Target: ArnR1-like winged helix-turn-helix domain-containing protein

Target sequence: MFKRGGVEKFLLTFIRYNARELPQHKIIDFAGSGSFYQNVEHLKRLGLIEETVCFSEEKGVRVKCVRLTDKGVQVVERLRELRELVFGRPL

Starting minibinder sequence: MSLEEILIEKLSELSKKEIIEMSKKGSGDEVMSKLLGKPVSKNEEHIDVVNEIADNIKDEFPNLSKEDIIKSYAILGQILQILNSKQ

Predicted structure:
């Protein structure tokens, strides 16, 4: 079984912007399009995210978004704690 | 070498009292389970996520204390428990 690259960086985007829901383009900007497209279906399957539509204040229109599930929020919080321990704050 | 193997090696240098005290604080429960040979997750996809996170942390190990490594492993175990939960 091969590891999937970029899961951590995808999830770190939610820490970077201190948000539970983000426009897809912000995740792509932070983590890279490869990381996004390689992992979006995987993270949905794990029950950590769902795809949504939300208003982007930056773009002034509704765009594709990604929202953390309750389970996803729990994982991101543990990841935040882990990175504080290892690297300190903030990203 | 896996993060688990590295952490076990580092833990062998700690007294039993220190490990037990970390477990009581809630940061070491998963570490104590692994040290005592308790079952681990059977879901390979969940294990892969934890291992990816652990590999990123391993690159930053040079400055971590033994206590911080144990706490890091405990947090990784908590992530694994969340991934295995039926929510």
């Amino acid at each position: 079984m091969f590891k999937r690259g970029g899961v951590e960086k995808f999830l770190l985007t939610f820490i970077r912007y201190n948000a539970r829901e983000l426009p897809q383009h912000k995740i792509i900007d932070f983590a890279g399009s490869g990381s996004f497209y390689q992992n979006v279906e995987h993270l949905k399957r794990l029950g950590l995210i769902e795809e949504t539509v939300c208003f982007s204040e930056e773009k002034g229109v509704r765009v594709k978004c990604v929202r953390l599930t309750d389970k996803g929020v729990q994982v991101v919080e543990r990841l935040r704690e882990l990175r504080e321990l290892v690297f300190g704050r903030p990203l | 070498m896996s993060l688990e193997e590295i952490l076990i090696e580092k833990l062998s240098e700690l007294s039993k009292k220190e490990i037990i005290e970390m477990s009581k604080k809630g940061s070491g429960d998963e570490v104590m389970s692994k040290l005592l040979g308790k079952p681990v997750s059977k879901n390979e996809e969940h294990i892969d996520v934890v291992n990816e996170i652990a590999d990123n942390i391993k690159d930053e190990f040079p400055n971590l204390s033994k206590e911080d490594i144990i706490k890091s492993y405990a947090i990784l175990g908590q992530i694994l428990q969340i991934l295995n939960s039926k929510q």

Everything said here about structure and binding comes from computational predictions, not from measurements.

## Round 1

What happens when the binder changes Glu44 to Met, Asp55 to Glu, Glu60 to Gln and Leu83 to Glu? The first two, in helix 4, have no lasting target contact. Glu60 lies against target Val86 and Phe87. Leu83, in helix 5, meets target Leu48, and its backbone hydrogen-bonds to target Lys71.

Prediction: The modelled interface deteriorates sharply, with no reliable binding position. A charge beside hydrophobic Leu48 may be costly, though the four mutations cannot be separated. The starting design remains the template.

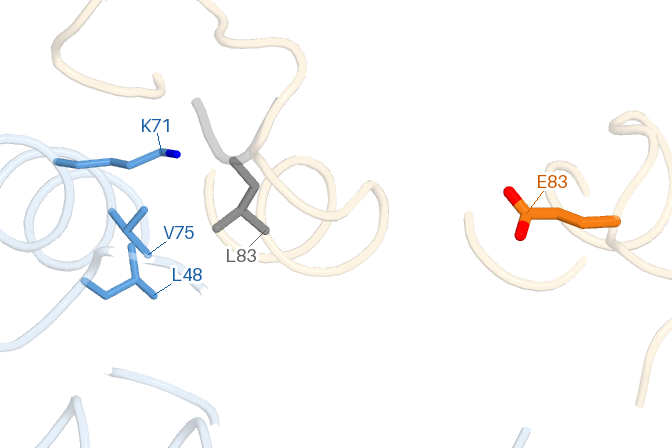
Leu83 to Glu on the template's pose, near target Leu48, Lys71 and Val75, with the old side chain gray, the new one orange and target residues blue. Each close-up shows one of several predicted models, with close polar atoms joined by dashes; the description keeps to bonds found in a majority of the models.

## Round 2

How does the binder fare with Ile6 to Glu and His46 to Glu? Ile6, in helix 1, makes no regular target contact, while His46, in helix 4, grazes target Leu46.

Prediction: The variant is far inferior by the score and cannot be placed with confidence. Such sparse contacts do not explain the loss. The template stays.

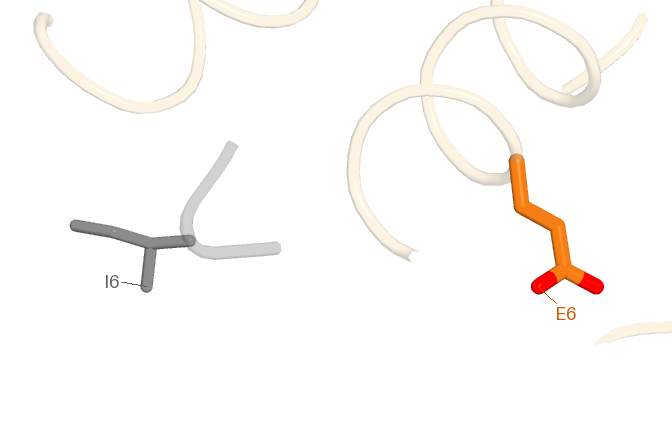
Ile6 to Glu on the template's pose, with no target residue close enough to draw.

## Round 3

What follows from Glu45 to Tyr, Ile53 to Val, Ser72 to Ala and Ile75 to Val? Binder Glu45 touches target His42 and forms a salt bridge with Arg45. Ile53 brushes target Glu8, Leu79 and Leu82, and Ser72 brushes Leu82, Leu85 and Val86. Ile75 rests against target Arg78, Glu81 and Leu82.

Prediction: The modelled interface deteriorates and its geometry becomes uncertain, so the template is kept. Tyrosine cannot form the salt bridge, and each valine offers one carbon less for packing. Either effect could contribute.

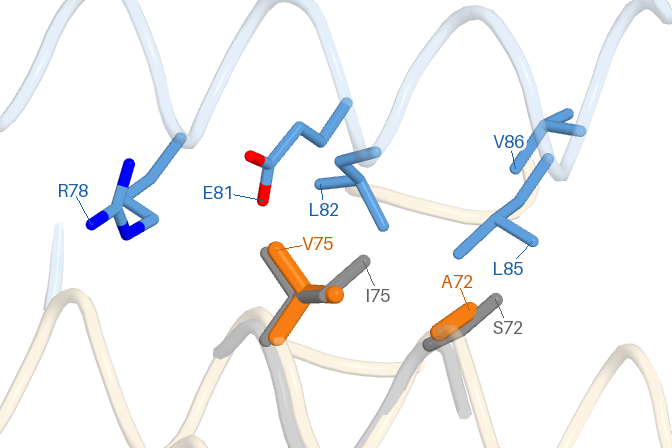
Ile75 to Val and Ser72 to Ala, with target Arg78, Glu81, Leu82, Leu85 and Val86.

## Round 4

What about Asp48 to Val, Asn56 to His, Ser72 to Arg and Ser85 to Trp? Binder Asp48 has no lasting contact, Asn56 hydrogen-bonds to target Glu8, and Ser72 skims target Leu82, Leu85 and Val86. Ser85, in the terminal loop, makes a backbone hydrogen bond to target Lys71.

Prediction: By the score, this design is much inferior, and no dependable pose emerges. A long, charged arginine may fit poorly beside that hydrophobic patch, though it is only one suspect. Nothing is carried forward.

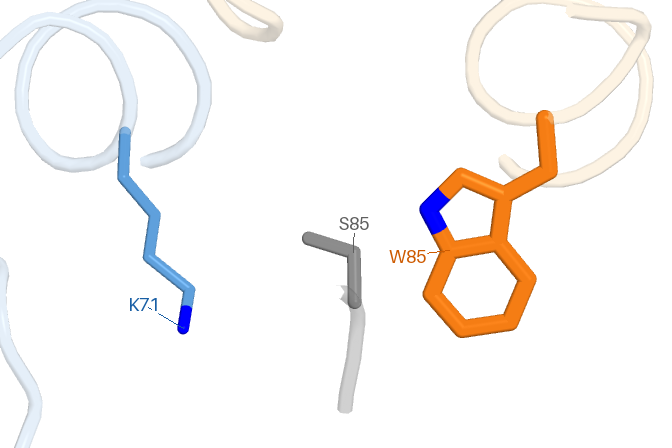
Ser85 to Trp on the template's pose, beside target Lys71.

## Round 5

What is the effect of Glu60 to Lys with Ile75 to Arg? Binder Glu60 meets target Val86 and Phe87, and Ile75 sits against target Arg78, Glu81 and Leu82.

Prediction: The modelled interface deteriorates greatly, leaving the binder's position unresolved and the template unchanged. Arginine could in principle pair with target Glu81, but it also brings positive charge near Arg78 and Leu82, which may cost more. The charge reversal at binder position 60 may matter too.

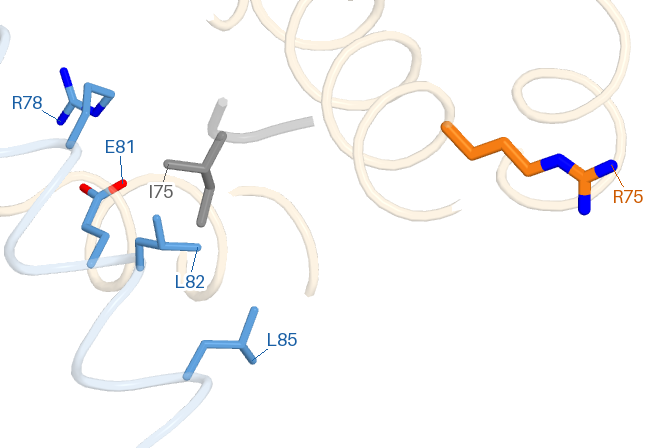
Ile75 to Arg on the template's pose, among target Arg78, Glu81, Leu82 and Leu85.

## Round 6

How does helix 4 respond to Val49 to Ile, Glu52 to Ala, Asn56 to Val and Ile57 to Ala? Binder Val49 lightly touches target Val7, His42 and Leu46. Glu52 lies along target Gly5 and Val7 and hydrogen-bonds to the backbone of Gly6 and Val7. Asn56 bonds to target Glu8, and Ile57 contacts target Leu82 and Val86.

Prediction: The result is inferior by the score, with no trustworthy pose, and is set aside. Alanine and valine side chains cannot hydrogen-bond, and Ala57 offers little hydrophobic surface, so polar anchoring and packing probably both suffer.

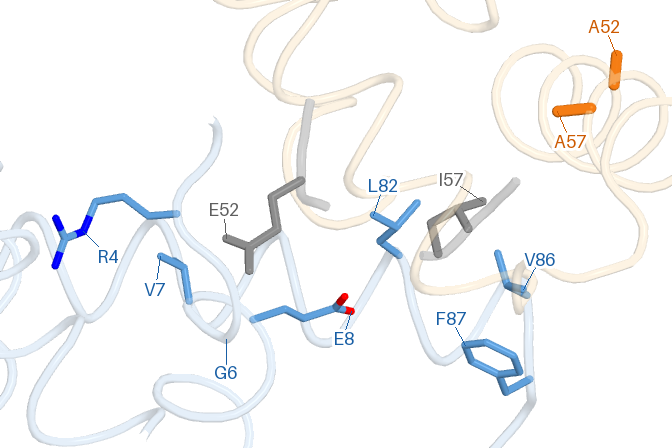
Glu52 to Ala and Ile57 to Ala on the template's pose, with target Arg4, Gly6, Val7, Glu8, Leu82, Val86 and Phe87.

## Round 7

What comes of Ile53 to Val and Ile82 to Arg? Binder Ile53 has faint contacts with target Glu8, Leu79 and Leu82. Ile82, in helix 5, nestles against target Gln74, Val75 and Arg78.

Prediction: A large deterioration of the modelled interface leaves no credible placement, and the template stands. Arginine plausibly disrupts the fit against Val75 and repels Arg78, although the smaller Val53 may share responsibility.

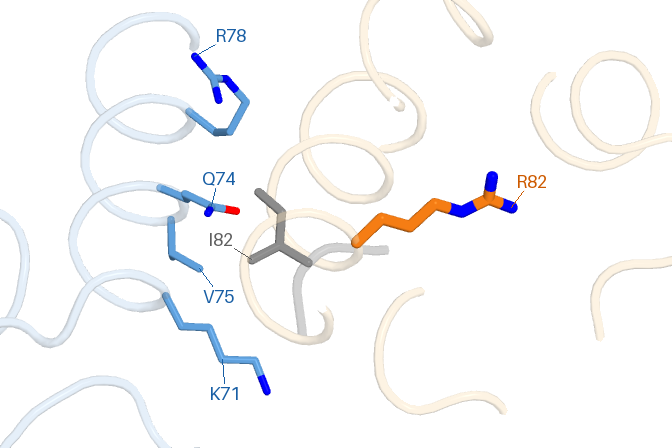
Ile82 to Arg on the template's pose, near target Lys71, Gln74, Val75 and Arg78.

## Round 8

What if Ile6 to Glu is paired with Met22 to Leu? These binder residues, in helices 1 and 2, have no consistent target contact.

Prediction: The modelled interface improves greatly, and this variant becomes the template. Neither new residue engages the target, so contacts do not explain the gain; an effect on the binder's own fold is possible. Glu6 also appears in the setback of round 2, suggesting that its context matters.

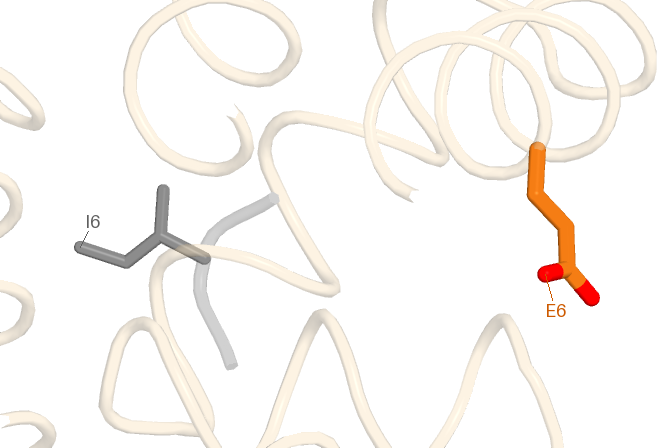
Ile6 to Glu, with the old binder laid onto the new pose and no target residue within drawing range.

## Round 9

How do Ile75 to Val and Ile79 to Tyr affect helix 5? Both binder isoleucines contact target Arg78, and Ile75 also reaches target Glu81 and Leu82.

Prediction: This variant is far inferior to the template by the score, has no reliable pose and is dropped. Valine may leave a gap while tyrosine crowds the target helix. Every replacement of Ile75 so far accompanies a loss, though always alongside other mutations.

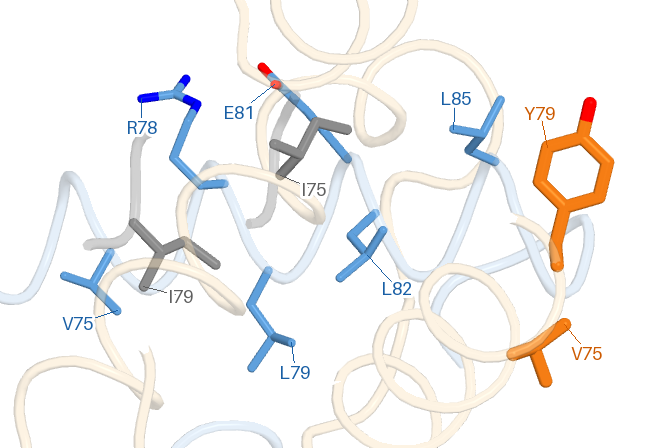
Ile75 to Val and Ile79 to Tyr on the template's pose, with target Val75, Arg78, Leu79, Glu81, Leu82 and Leu85.

## Round 10

What do Glu60 to Gln and Ser85 to Asn do? Binder Glu60 touches target Val86 and Phe87, and the backbone of Ser85 bonds to target Lys71.

Prediction: The modelled interface deteriorates severely and the pose is uncertain, so the template holds. Glutamine keeps glutamate's shape, hinting that the negative charge matters, perhaps because target Arg83 and Arg89 are nearby. Asn85 could instead disturb the binder's terminal loop.

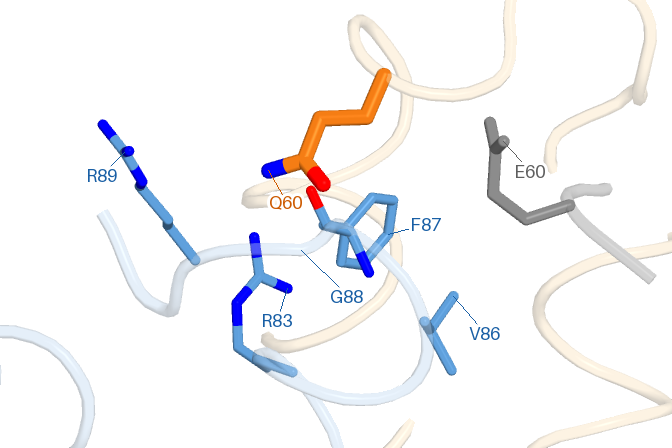
Glu60 to Gln on the template's pose, with target Arg83, Val86, Phe87, Gly88 and Arg89.

## Round 11

What results from Lys71 to Glu and Leu76 to Arg? In binder helix 5, Lys71 leans on target Leu85 and Leu76 on target Leu82.

Prediction: The score marks the design as much inferior, and it has no convincing placement. Arg76 probably forces a charge into hydrophobic packing, while glutamate offers Leu85 a shorter nonpolar stem than lysine does. Neither mutation is kept.

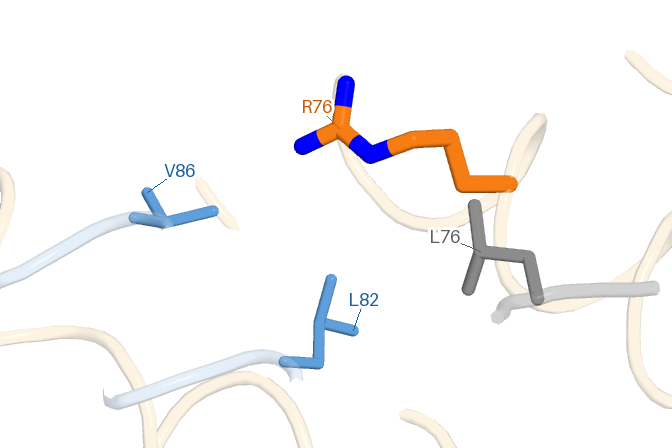
Leu76 to Arg on the template's pose, facing target Leu82 and Val86.

## Round 12

Where do Leu83 to Ile and Gln87 to Trp lead? Binder Leu83 contacts target Leu48 and bonds through its backbone to target Lys71, which the terminal Gln87 only grazes.

Prediction: The modelled interface deteriorates heavily, with the binding position in doubt. Isoleucine is still hydrophobic, but branching close to the backbone may spoil the fit at the helix end. The bulky tryptophan could also be responsible. The template is retained.

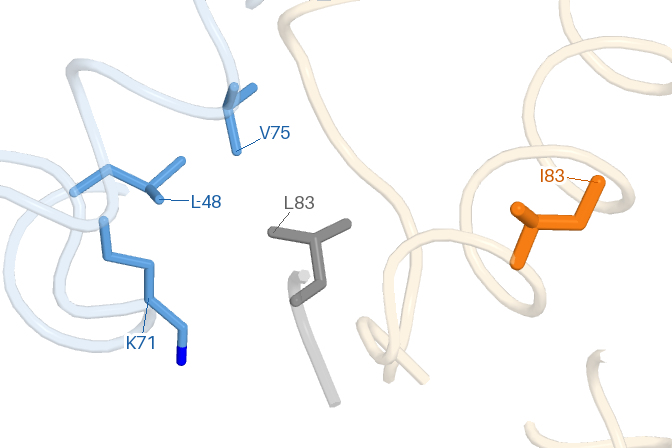
Leu83 to Ile on the template's pose, near target Leu48, Lys71 and Val75.

## Round 13

What happens with Gly26 to Leu, His46 to Glu, Gln81 to Glu and Asn84 to Asp? Binder His46 brushes target Leu46. Gly26, in a loop, and Gln81 and Asn84, in helix 5, have no lasting target contact.

Prediction: The design is superior by the score and becomes the template. Glu46 still only brushes Leu46 and the other three remain unengaged, but binder Glu45 gains contact with target Leu46. Added negative charge may complement the target's nearby basic residues, though no single mutation can be credited. Glu6 and Glu46, unfavorable as a pair in round 2, now coexist in a different background.

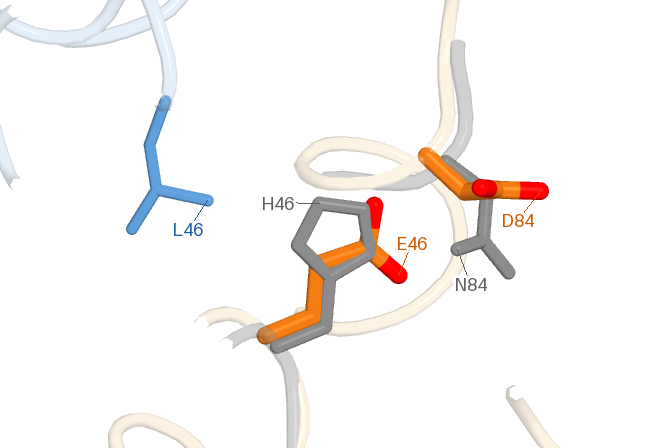
His46 to Glu and Asn84 to Asp, with target Leu46.

## Round 14

How do Glu44 to Ser and Asn56 to His compare with the template? Binder Glu44 here just reaches target Met1, while Asn56 touches and hydrogen-bonds to target Glu8.

Prediction: The modelled interface is essentially unchanged, so the template stays. Ser44 loses the faint contact, and His56 rests against Glu8 without the hydrogen bond. That bond therefore seems dispensable in this setting.

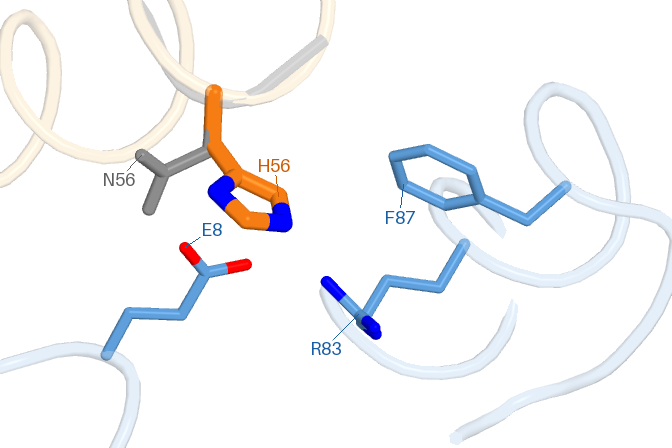
Asn56 to His, with target Glu8, Arg83 and Phe87.

## Round 15

What is the outcome of Glu60 to Ile and Asp68 to Glu? Binder Glu60 lies against target Val86 and Phe87, and Asp68, in helix 5, against target Leu85.

Prediction: The modelled interface deteriorates substantially, and the template is kept. Glu68 still meets Leu85, but Ile60 has no stable target contact, and binder Ile57 loses target Leu82. Binder Leu3 now touches target Phe87, and Glu4 forms a salt bridge with target Arg83. This suggests a shifted arrangement whose new contacts fail to compensate.

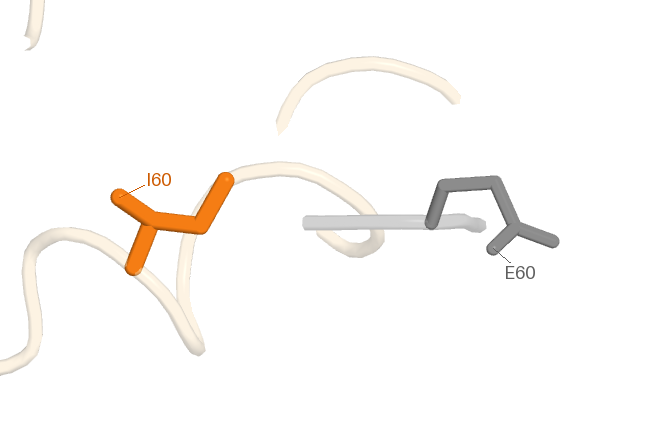
Glu60 to Ile, with the old binder laid onto the new pose and no target residue near enough to show.

## Round 16

What do Lys71 to Arg and Ile82 to Phe bring? Binder Lys71 rests on target Leu85, and Ile82 on target Gln74, Val75 and Arg78.

Prediction: By the score, the variant is far inferior and does not replace the template. Arg71 only skims target Glu81 and Leu85, while Phe82 keeps Val75 but loses Gln74 and Arg78. Together with round 7, this suggests that position 82 suits a compact hydrophobic side chain.

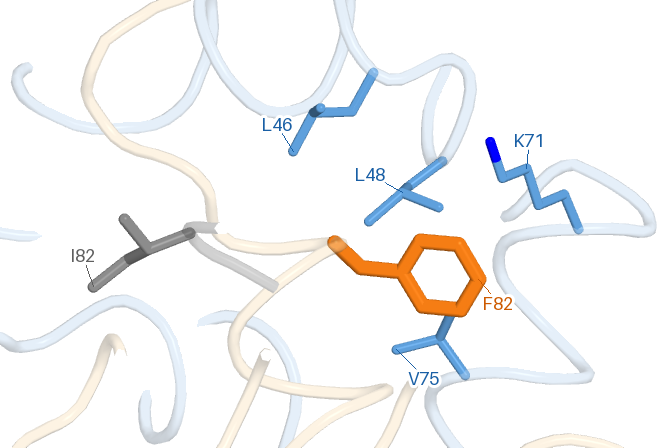
Ile82 to Phe, with the old binder laid onto the new pose, near target Leu46, Leu48, Lys71 and Val75.

## What the predictions favor

The best design comes from round 13. It carries Ile6 to Glu, Met22 to Leu, Gly26 to Leu, His46 to Glu, Gln81 to Glu and Asn84 to Asp. It is far superior to the start by the score, and its interface is predicted with confidence.

Final sequence: MSLEEELIEKLSELSKKEIIELSKKLSGDEVMSKLLGKPVSKNEEEIDVVNEIADNIKDEFPNLSKEDIIKSYAILGQILEILDSKQ

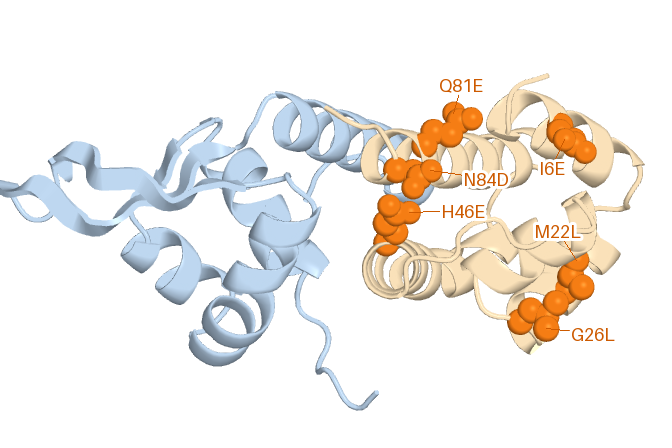
The final complex, with the target pale blue, the binder pale orange and side chains that differ from the start as orange spheres.

The predictions favor aliphatic side chains along the target helix running from Lys71 to Phe87. Binder Ile53, Ile57, Leu64, Ile75, Leu76, Ile79, Ile82 and Leu83 together cover target Val75, Arg78, Leu79, Leu82, Val86 and Phe87, along with nearby Leu48. At the edges, binder Glu60 lies against target Val86 and Phe87, and Asp68 and Lys71 against Leu85. Every variant that replaces Glu60 fares worse.

The favored polar anchors are binder Glu45, paired with target Arg45, and Glu52, bonded to the target backbone from Gly6 to Glu8. The backbones of binder Leu83 and Ser85 hold target Lys71. Position 56 appears to accept asparagine or histidine against target Glu8.

The predictions argue against putting charges or aromatic rings into the aliphatic face, or trimming its isoleucines, though each such mutation is tested only in combination. Both gains come from leaving that face intact and changing residues with little or no target contact.